Client: My target is a DUF7793 domain-containing protein: MTLTEKYIILESHRSRASITEFWDNGIIFIKLDDNSEVTLTDAKEHHAFLKAKFDGKNKLRVLTESGRYTTIAKEAREFSTLPETNKMTLGSAVIIKSLAHRILINFIISFARQQNMHMRMFENKDNAVEWLLALEDKSI

My starting design is a 63-residue minibinder: SNREAADNVKARLEELADSDYTEDDVDEILKYAADQIPFFTPKDYDEAYEIIAVMAERLEAQQ

Co-folded model of the target and the binder:
């Protein structure tokens, strides 16, 4: 089924290894470049974009699309999974593109659930958007 | 004990990584590891992640 979610890109920011878009439906979309490594500096920049949009009350909906052969440096992974880094996030959807992504993201999600983070992987972007928009702000 | 649970996961991961594992073997050990995650320190998590990353890269290279 082709579900075309109509949205307007309100802002777009080109970073070293990614593009971040803010959509009018409230989703913050991060598209990671192919053949790149997400460093701690990159992860902190993504976090700064989220902080700039957080109003102190309404939690954010984050969609990340992995690039082909994209990796994450150890310190970036550690930063991105800290509870304080994710306290403003209602849910985080990750679009995967490879077997290695599926395996690694699955393990990250298991750890994220121990930290009470609502994180889920998808192969289909439309399904990820649908899931994010269906979430309600409930404490867990 | 919490220490034993985390040590057992690492030992099983290392043993599997030295074998001719399949995607199903990795999926199975990840389910086991997920049940033990509450007993992991951050160091335990990082060590497990590195072993799993090598295993995932090897599987992908075989595609």

How does it sit on the target?

Consultant: The structures and binding effects we discuss are all computed, not measured in a laboratory. The binder's second and third helices cover a hydrophobic stretch of target helix formed by Leu99, Ala100, Ile103, Leu104, Phe107, Ile108 and Phe111. Target Phe107 is surrounded by binder Leu30, Ile37, Tyr45, Ala48, Tyr49 and Ile52. Around the edges, binder Glu23 and Asp27 form salt bridges with target Arg102, binder Asp46 and Glu50 pair with target Arg77, and binder Glu60 hydrogen-bonds to target Ser98 and the backbone of Ala100.

Client: Does glutamate in place of the binder's Pro38 compromise binding?

Consultant: No, it is predicted to match the start. Proline, in the second helix, rests against target Gln114, whereas glutamate only grazes it, so that contact seems to be worth little. The start remains the best design so far.

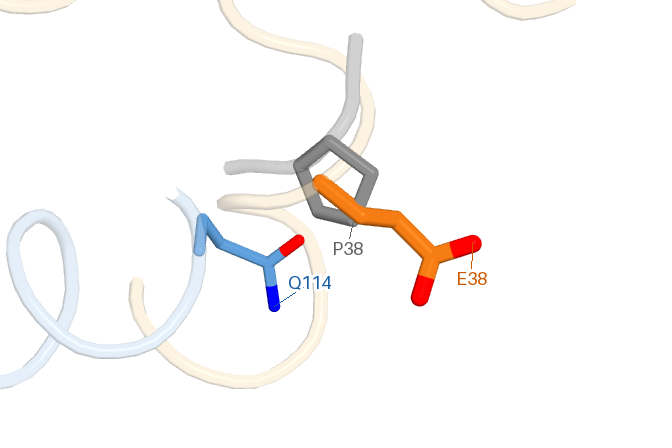
Glutamate in place of Pro38 near target Gln114, with the old side chain gray, the new one orange and the target blue. Each close-up shows one of several predicted models, with close polar atoms joined by dashes; some don't hold up in repeat predictions, and the text doesn't count them.

Client: Is a mutant with aspartate in place of Glu23, alanine in place of Val26 and leucine in place of Phe40 the better binder?

Consultant: No, it is predicted to be far worse, with no reliable placement on the target. Glu23 ordinarily reaches target Leu99 and Arg102, Val26 meets target Ile103, and the loop residue Phe40 brushes target Phe107. Smaller side chains may fall short, but I can't single one out.

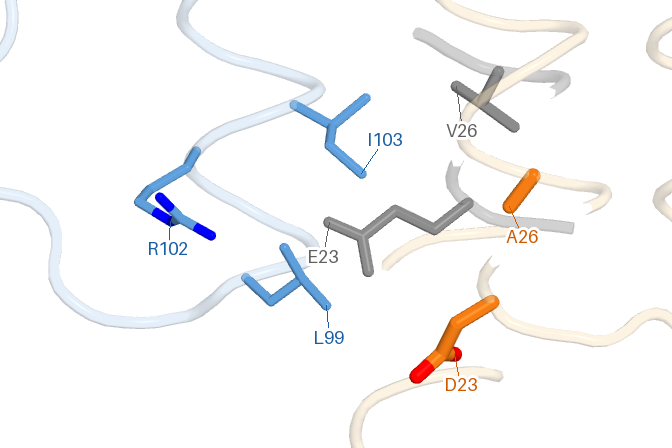
Aspartate in place of Glu23 and alanine in place of Val26, with target Leu99, Arg102 and Ile103.

Client: With asparagine in place of Ile37, leucine in place of Ala48 and aspartate in place of Glu60, is binding tightened or loosened?

Consultant: Loosened, by the look of the prediction. Polar Asn37 gives up isoleucine's contacts with target Phe107, Ser110, Phe111 and Gln114. The shorter Asp60 trades glutamate's hydrogen bonds for one to the backbone of target Leu99, while Leu48 stays against Phe107. Binder Ala33 and Phe40 now reach target Phe111, apparently without making up the difference.

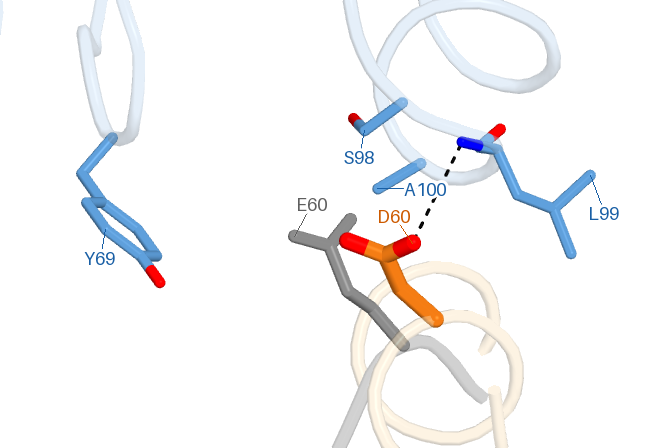
Aspartate in place of Glu60, with target Tyr69, Ser98, Leu99 and Ala100.

Client: Hypothetically, would phenylalanine in place of Asp27 make binding worse or better?

Consultant: Neither, as modelled. The salt bridge to target Arg102 goes, but the ring lies against target Leu99, Arg102 and Ile103. New nonpolar contact plausibly offsets the lost charge pair. The starting design stays.

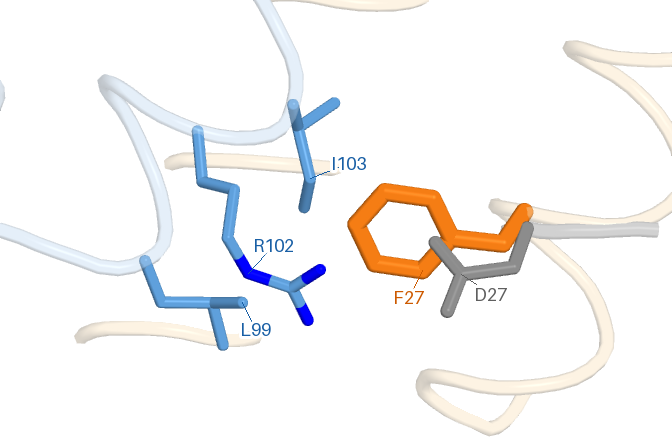
Phenylalanine in place of Asp27, with target Leu99, Arg102 and Ile103.

Client: Would you expect phenylalanine in place of Ile52 to loosen the binder's hold?

Consultant: Yes, the predicted hold is looser. Isoleucine, in the third helix, touches target Phe107, and phenylalanine reaches Ile103 as well. The contacts alone don't explain the loss, though a rigid ring may fit this central spot less comfortably.

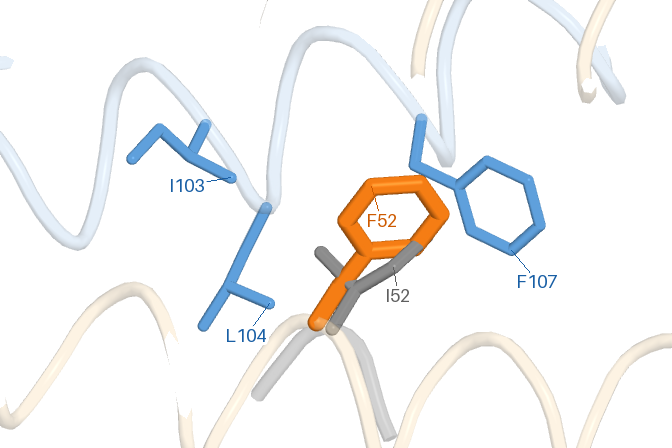
Phenylalanine in place of Ile52, with target Ile103, Leu104 and Phe107.

Client: Does valine in place of Tyr49 compromise binding relative to the best design so far?

Consultant: Yes, severely in the prediction, which finds no trustworthy bound arrangement. Tyrosine stretches from the third helix across target Arg77, Leu104, Phe107 and Ile108. Valine is probably too short to cover that surface, and it is also a poor helix former.

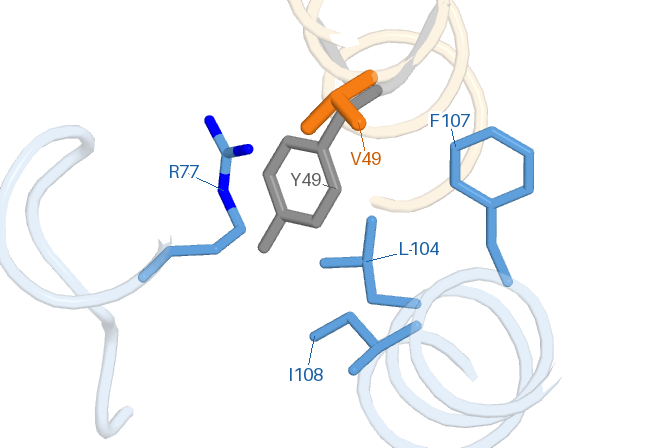
Valine in place of Tyr49, overlaid on the earlier pose, with target Arg77, Leu104, Phe107 and Ile108.

Client: Is the mutant with phenylalanine in place of Val26 predicted to be the better binder?

Consultant: No, predicted far worse, and its position on the target is uncertain. Valine in the second helix sits against target Ile103. I infer that this space suits a compact side chain and cannot take a ring.

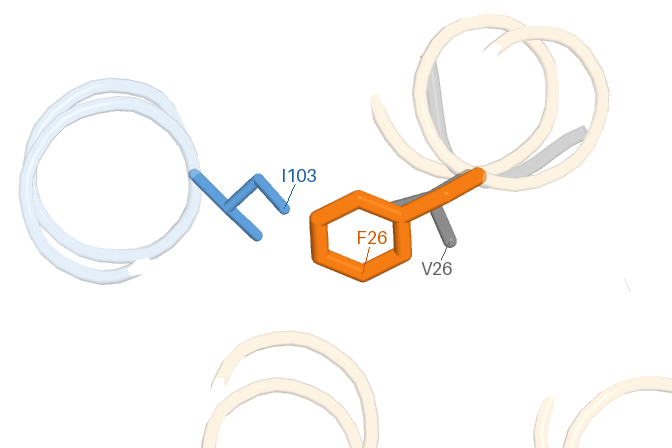
Phenylalanine in place of Val26, overlaid on the earlier pose, with target Ile103.

Client: With threonine in place of Ala34, lysine in place of Tyr45 and arginine in place of Asp46, is binding tightened or loosened?

Consultant: Greatly loosened in the model, with no dependable complex to inspect. Originally Ala34 skims target Ser110, Tyr45 lies on target Phe107 and Phe111, and Asp46 pairs with target Arg77. Losing the ring and bringing positive charge toward target Lys74 and Arg77 could both hurt, as could threonine's bulk.

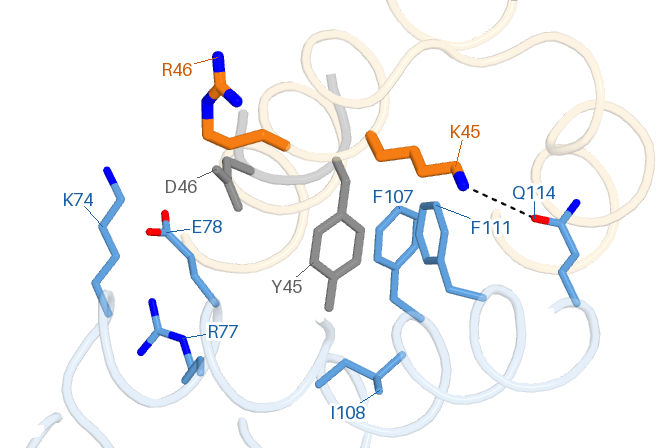
Lysine in place of Tyr45 and arginine in place of Asp46, with target residues including Lys74, Arg77, Phe107 and Phe111.

Client: Would glutamate in place of Ile37, histidine in place of Phe40 and lysine in place of Glu60 make binding worse or better?

Consultant: Much worse, by the prediction, and the binder finds no clear seat. Glutamate puts a charge where isoleucine meets the target's phenylalanines, lysine cannot accept Glu60's hydrogen bonds, and histidine makes the loop more polar. Any of these might contribute.

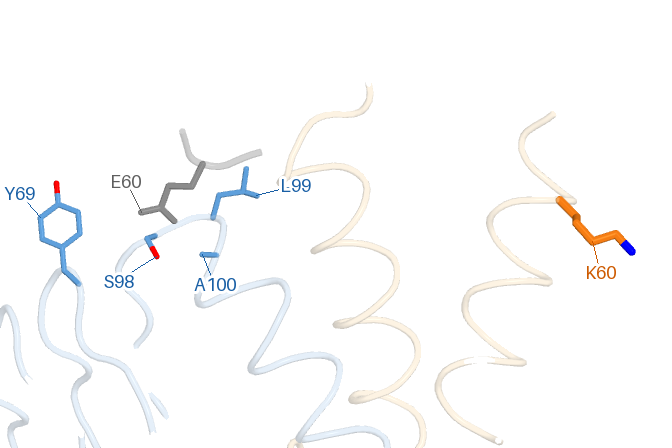
Lysine in place of Glu60, overlaid on the earlier pose, with target Tyr69, Ser98, Leu99 and Ala100.

Client: Would you expect lysine in place of Ala34 to loosen the hold?

Consultant: Yes, the computed hold is far looser, leaving no convincing placement. Alanine makes only glancing contact with target Ser110, but that need not mean there is room to spare. Its smallness may let the second helix lie close to the target.

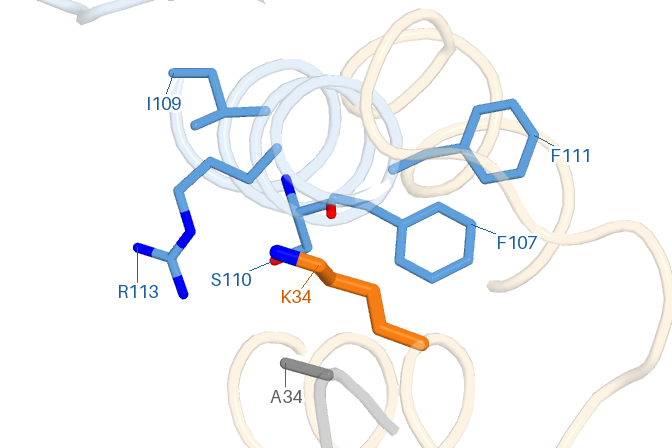
Lysine in place of Ala34, overlaid on the earlier pose, with target Phe107, Ile109, Ser110, Phe111 and Arg113.

Client: Do threonine in place of Pro38, leucine in place of Ala48 and tryptophan in place of Tyr49 compromise binding?

Consultant: Yes, they are predicted to. Leu48 and Trp49 keep their predecessors' partners, while Thr38 hardly meets target Gln114. Elsewhere, binder Val26, Asp27 and Ile37 lose their respective contacts with target Ile103, Arg102 and Phe107, although Ile37's backbone gains a hydrogen bond to Gln114. Perhaps extra bulk on the third helix displaces the second.

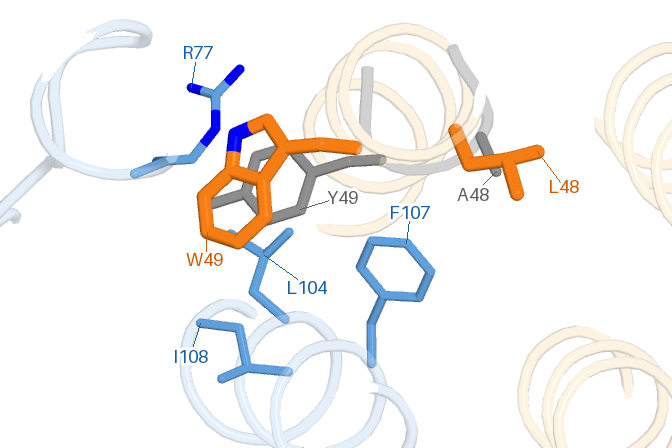
Tryptophan in place of Tyr49 and leucine in place of Ala48, with target Arg77, Leu104, Phe107 and Ile108.

Client: Is the mutant with methionine in place of Pro42 predicted to be the better binder?

Consultant: Yes, predicted far better. Proline, early in the third helix, has no lasting contact with the target. Methionine reaches target Glu78 and Phe111, and binder Asp46 now rests against Glu78 too. A long, flexible, sulfur-bearing side chain suits an aromatic neighbor, so it probably extends the hydrophobic interface. This becomes the best design so far, and Met42 is carried forward.

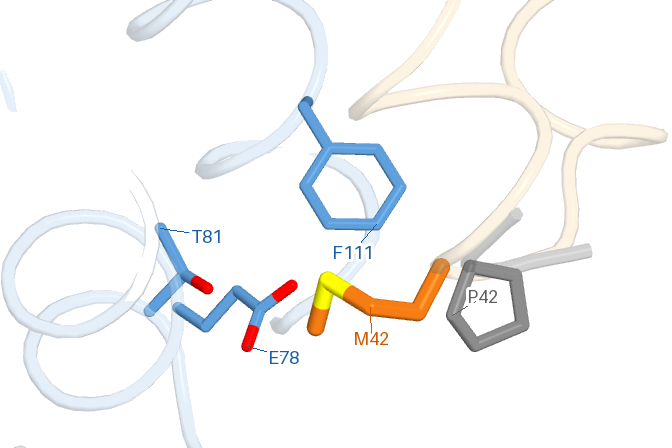
Methionine in place of Pro42, with target Glu78, Thr81 and Phe111.

Client: With serine in place of Asp46 on that design, is binding tightened or loosened?

Consultant: Loosened, going by the prediction. Serine replaces the like-charge encounter with target Glu78 by a hydrogen bond, but forfeits the salt bridge to target Arg77. Binder Val26 and Leu30 also leave target Ile103, and Asp27 loses its bridge to target Arg102. In this setting the losses seem to outweigh the gains, so Asp46 stays.

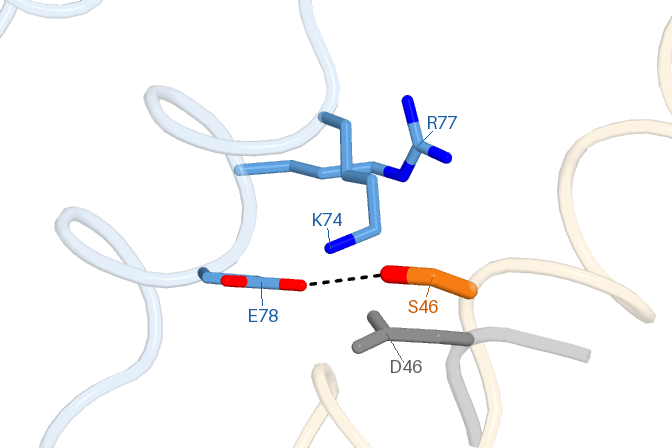
Serine in place of Asp46, with target Lys74, Arg77 and Glu78.

Client: Hypothetically, would threonine in place of Ile37, phenylalanine in place of Ile52 and tryptophan in place of Ala56 make binding worse or better?

Consultant: Far worse, as computed, with no credible docked structure. Threonine offers less nonpolar surface to target Phe107 and Phe111, and tryptophan may crowd the spot where alanine meets target Ala100 and Ile103. Phe52 is unfavorable alone in the starting design, but its share here is unknown.

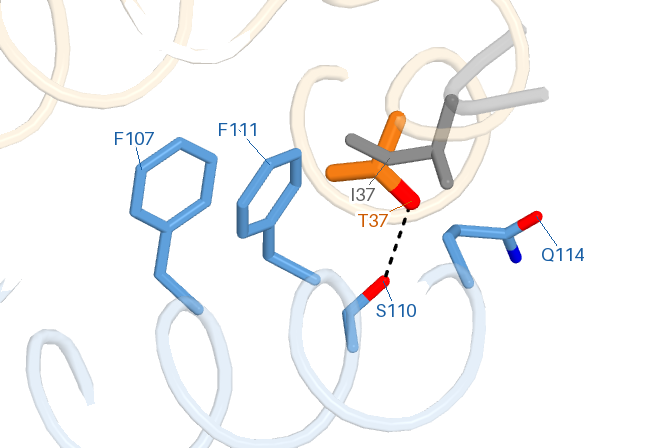
Threonine in place of Ile37, with target Phe107, Ser110, Phe111 and Gln114.

Client: Would you expect glutamine in place of Glu23, isoleucine in place of Leu30 and tyrosine in place of Phe40 to loosen the hold?

Consultant: Yes, it is expected to loosen. Neutral Gln23 keeps target Leu99 but loses the salt bridge to Arg102. Ile30, branched nearer the backbone, keeps target Phe107 but misses Ile103, and Tyr40 makes no consistent contact. Binder Val26 and Ile37 also slip off Ile103 and Phe107 respectively, suggesting a less snug second helix.

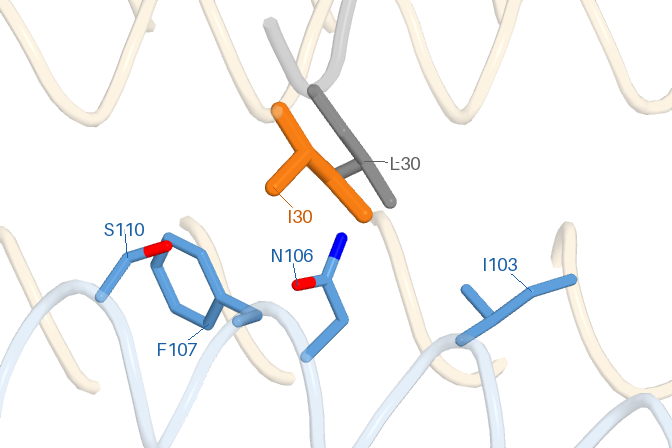
Isoleucine in place of Leu30, with target Ile103, Asn106, Phe107 and Ser110.

Client: Does arginine in place of Gln36 compromise binding relative to the best design so far?

Consultant: No, predicted binding is about equal. Neither side chain engages the target steadily from this second-helix position, and binder Pro38 loses touch with target Gln114 at no apparent cost. The best design so far is unchanged.

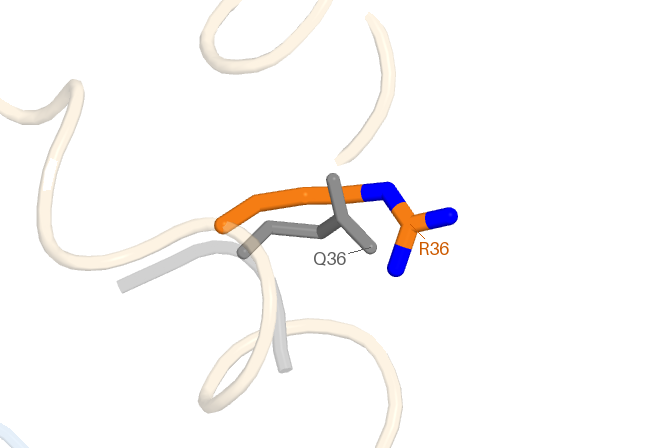
Arginine in place of Gln36, with no target residue close enough to draw.

Client: Is a mutant with serine in place of Pro38, glutamine in place of Phe40 and leucine in place of Tyr45 the better binder?

Consultant: No, predicted far worse, and where it would sit is unclear. Tyr45 lies against target Arg77, Phe107 and Phe111, a span leucine may not cover. The other substitutions remove a rigid proline and a nonpolar ring around the binder's loop, which might unsettle it. These effects can't be separated.

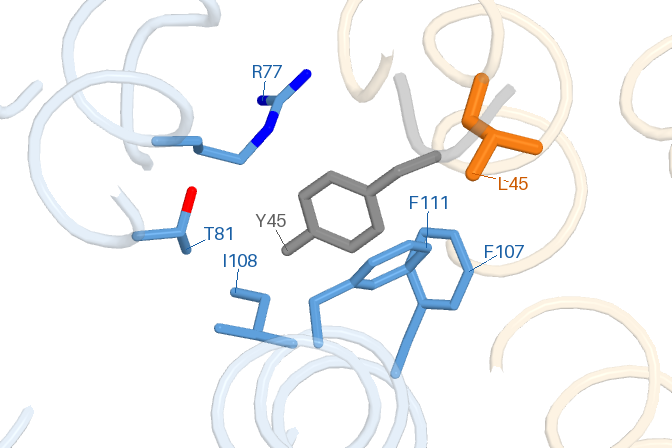
Leucine in place of Tyr45, with target Arg77, Thr81, Phe107, Ile108 and Phe111.

Client: With phenylalanine in place of Asp27, arginine in place of Gln36 and serine in place of Asp46, is binding tightened or loosened?

Consultant: Tightened, according to the model. Phe27 exchanges a salt bridge for packing against target Leu99, Arg102 and Ile103, and binder Leu30 gains target Asn106. Ser46 gives up target Lys74 and Arg77 but hydrogen-bonds to Glu78, where aspartate faces a like charge. Arg36 has no regular partner on the target.

Singly, Phe27 is neutral in the starting design, while alongside Met42, Arg36 is neutral and Ser46 is worse. The contacts don't settle why the combination helps, so no one substitution gets the credit. All three join Met42 in the best design so far.

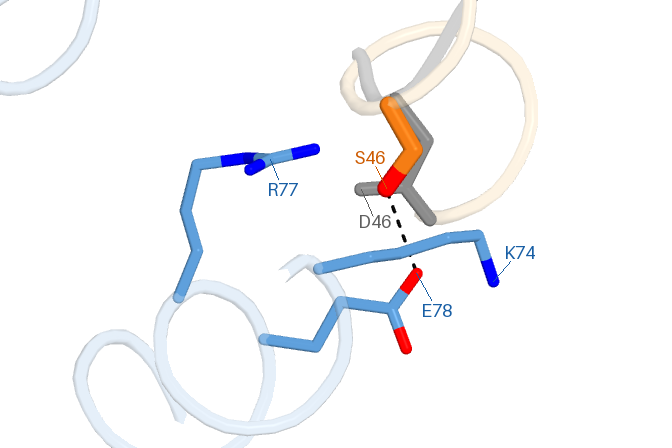
Serine in place of Asp46, beside target Lys74, Arg77 and Glu78.

Client: Would leucine in place of Ala48, isoleucine in place of Tyr49 and tryptophan in place of Glu50 make that binder worse or better?

Consultant: Much worse in the prediction, with no well-defined complex. Isoleucine removes the broad ring, as valine does at that position, and tryptophan removes the remaining salt bridge to target Arg77. Leucine adds bulk beside target Phe107. Each could matter, and none is kept.

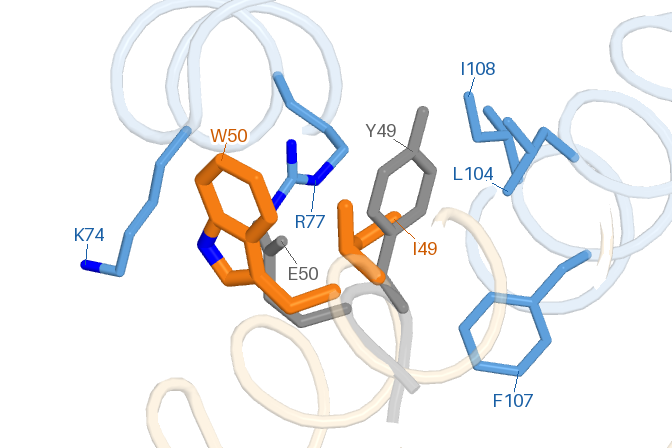
Isoleucine in place of Tyr49 and tryptophan in place of Glu50, overlaid on the earlier pose, with target Lys74, Arg77, Leu104, Phe107 and Ile108.

Client: Which design comes out best overall?

Consultant: The one with phenylalanine in place of Asp27, arginine in place of Gln36, methionine in place of Pro42 and serine in place of Asp46. It is predicted to bind far better than the start, with a confidently modelled interface.

Its sequence is: SNREAADNVKARLEELADSDYTEDDVFEILKYAADRIPFFTMKDYSEAYEIIAVMAERLEAQQ

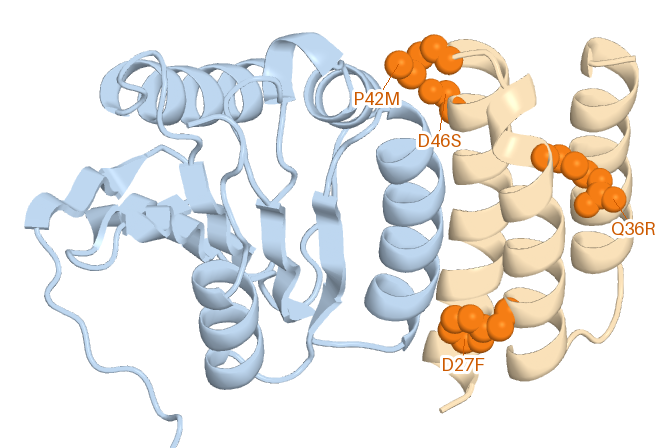
The final complex, with the target pale blue, the binder pale orange and side chains that differ from the start as orange spheres.

Client: So what does this target want from a binder?

Consultant: The predictions favor closely fitted nonpolar cover from target Leu99 to Phe111. The clearest gain is binder Met42 reaching target Glu78 and Phe111. Single substitutions also support keeping the broad ring of Tyr49, aliphatic Val26 and Ile52, and a small Ala34. Combined mutants suggest, less directly, keeping hydrophobic Leu30 and Ile37, aromatic Phe40 and Tyr45, and small Ala48 and Ala56.

At the edges, the favored design retains binder Glu50 for target Arg77 and Glu60 for target Ser98 and the Ala100 backbone. Binder positions 27, 36 and 38 each tolerate a change, while Ser46 is favored only together with Phe27 and Arg36. The predictions argue against rings at binder positions 26 and 52, a long charged side chain at 34, a short branched one at 49 and, more tentatively, polar residues at 37.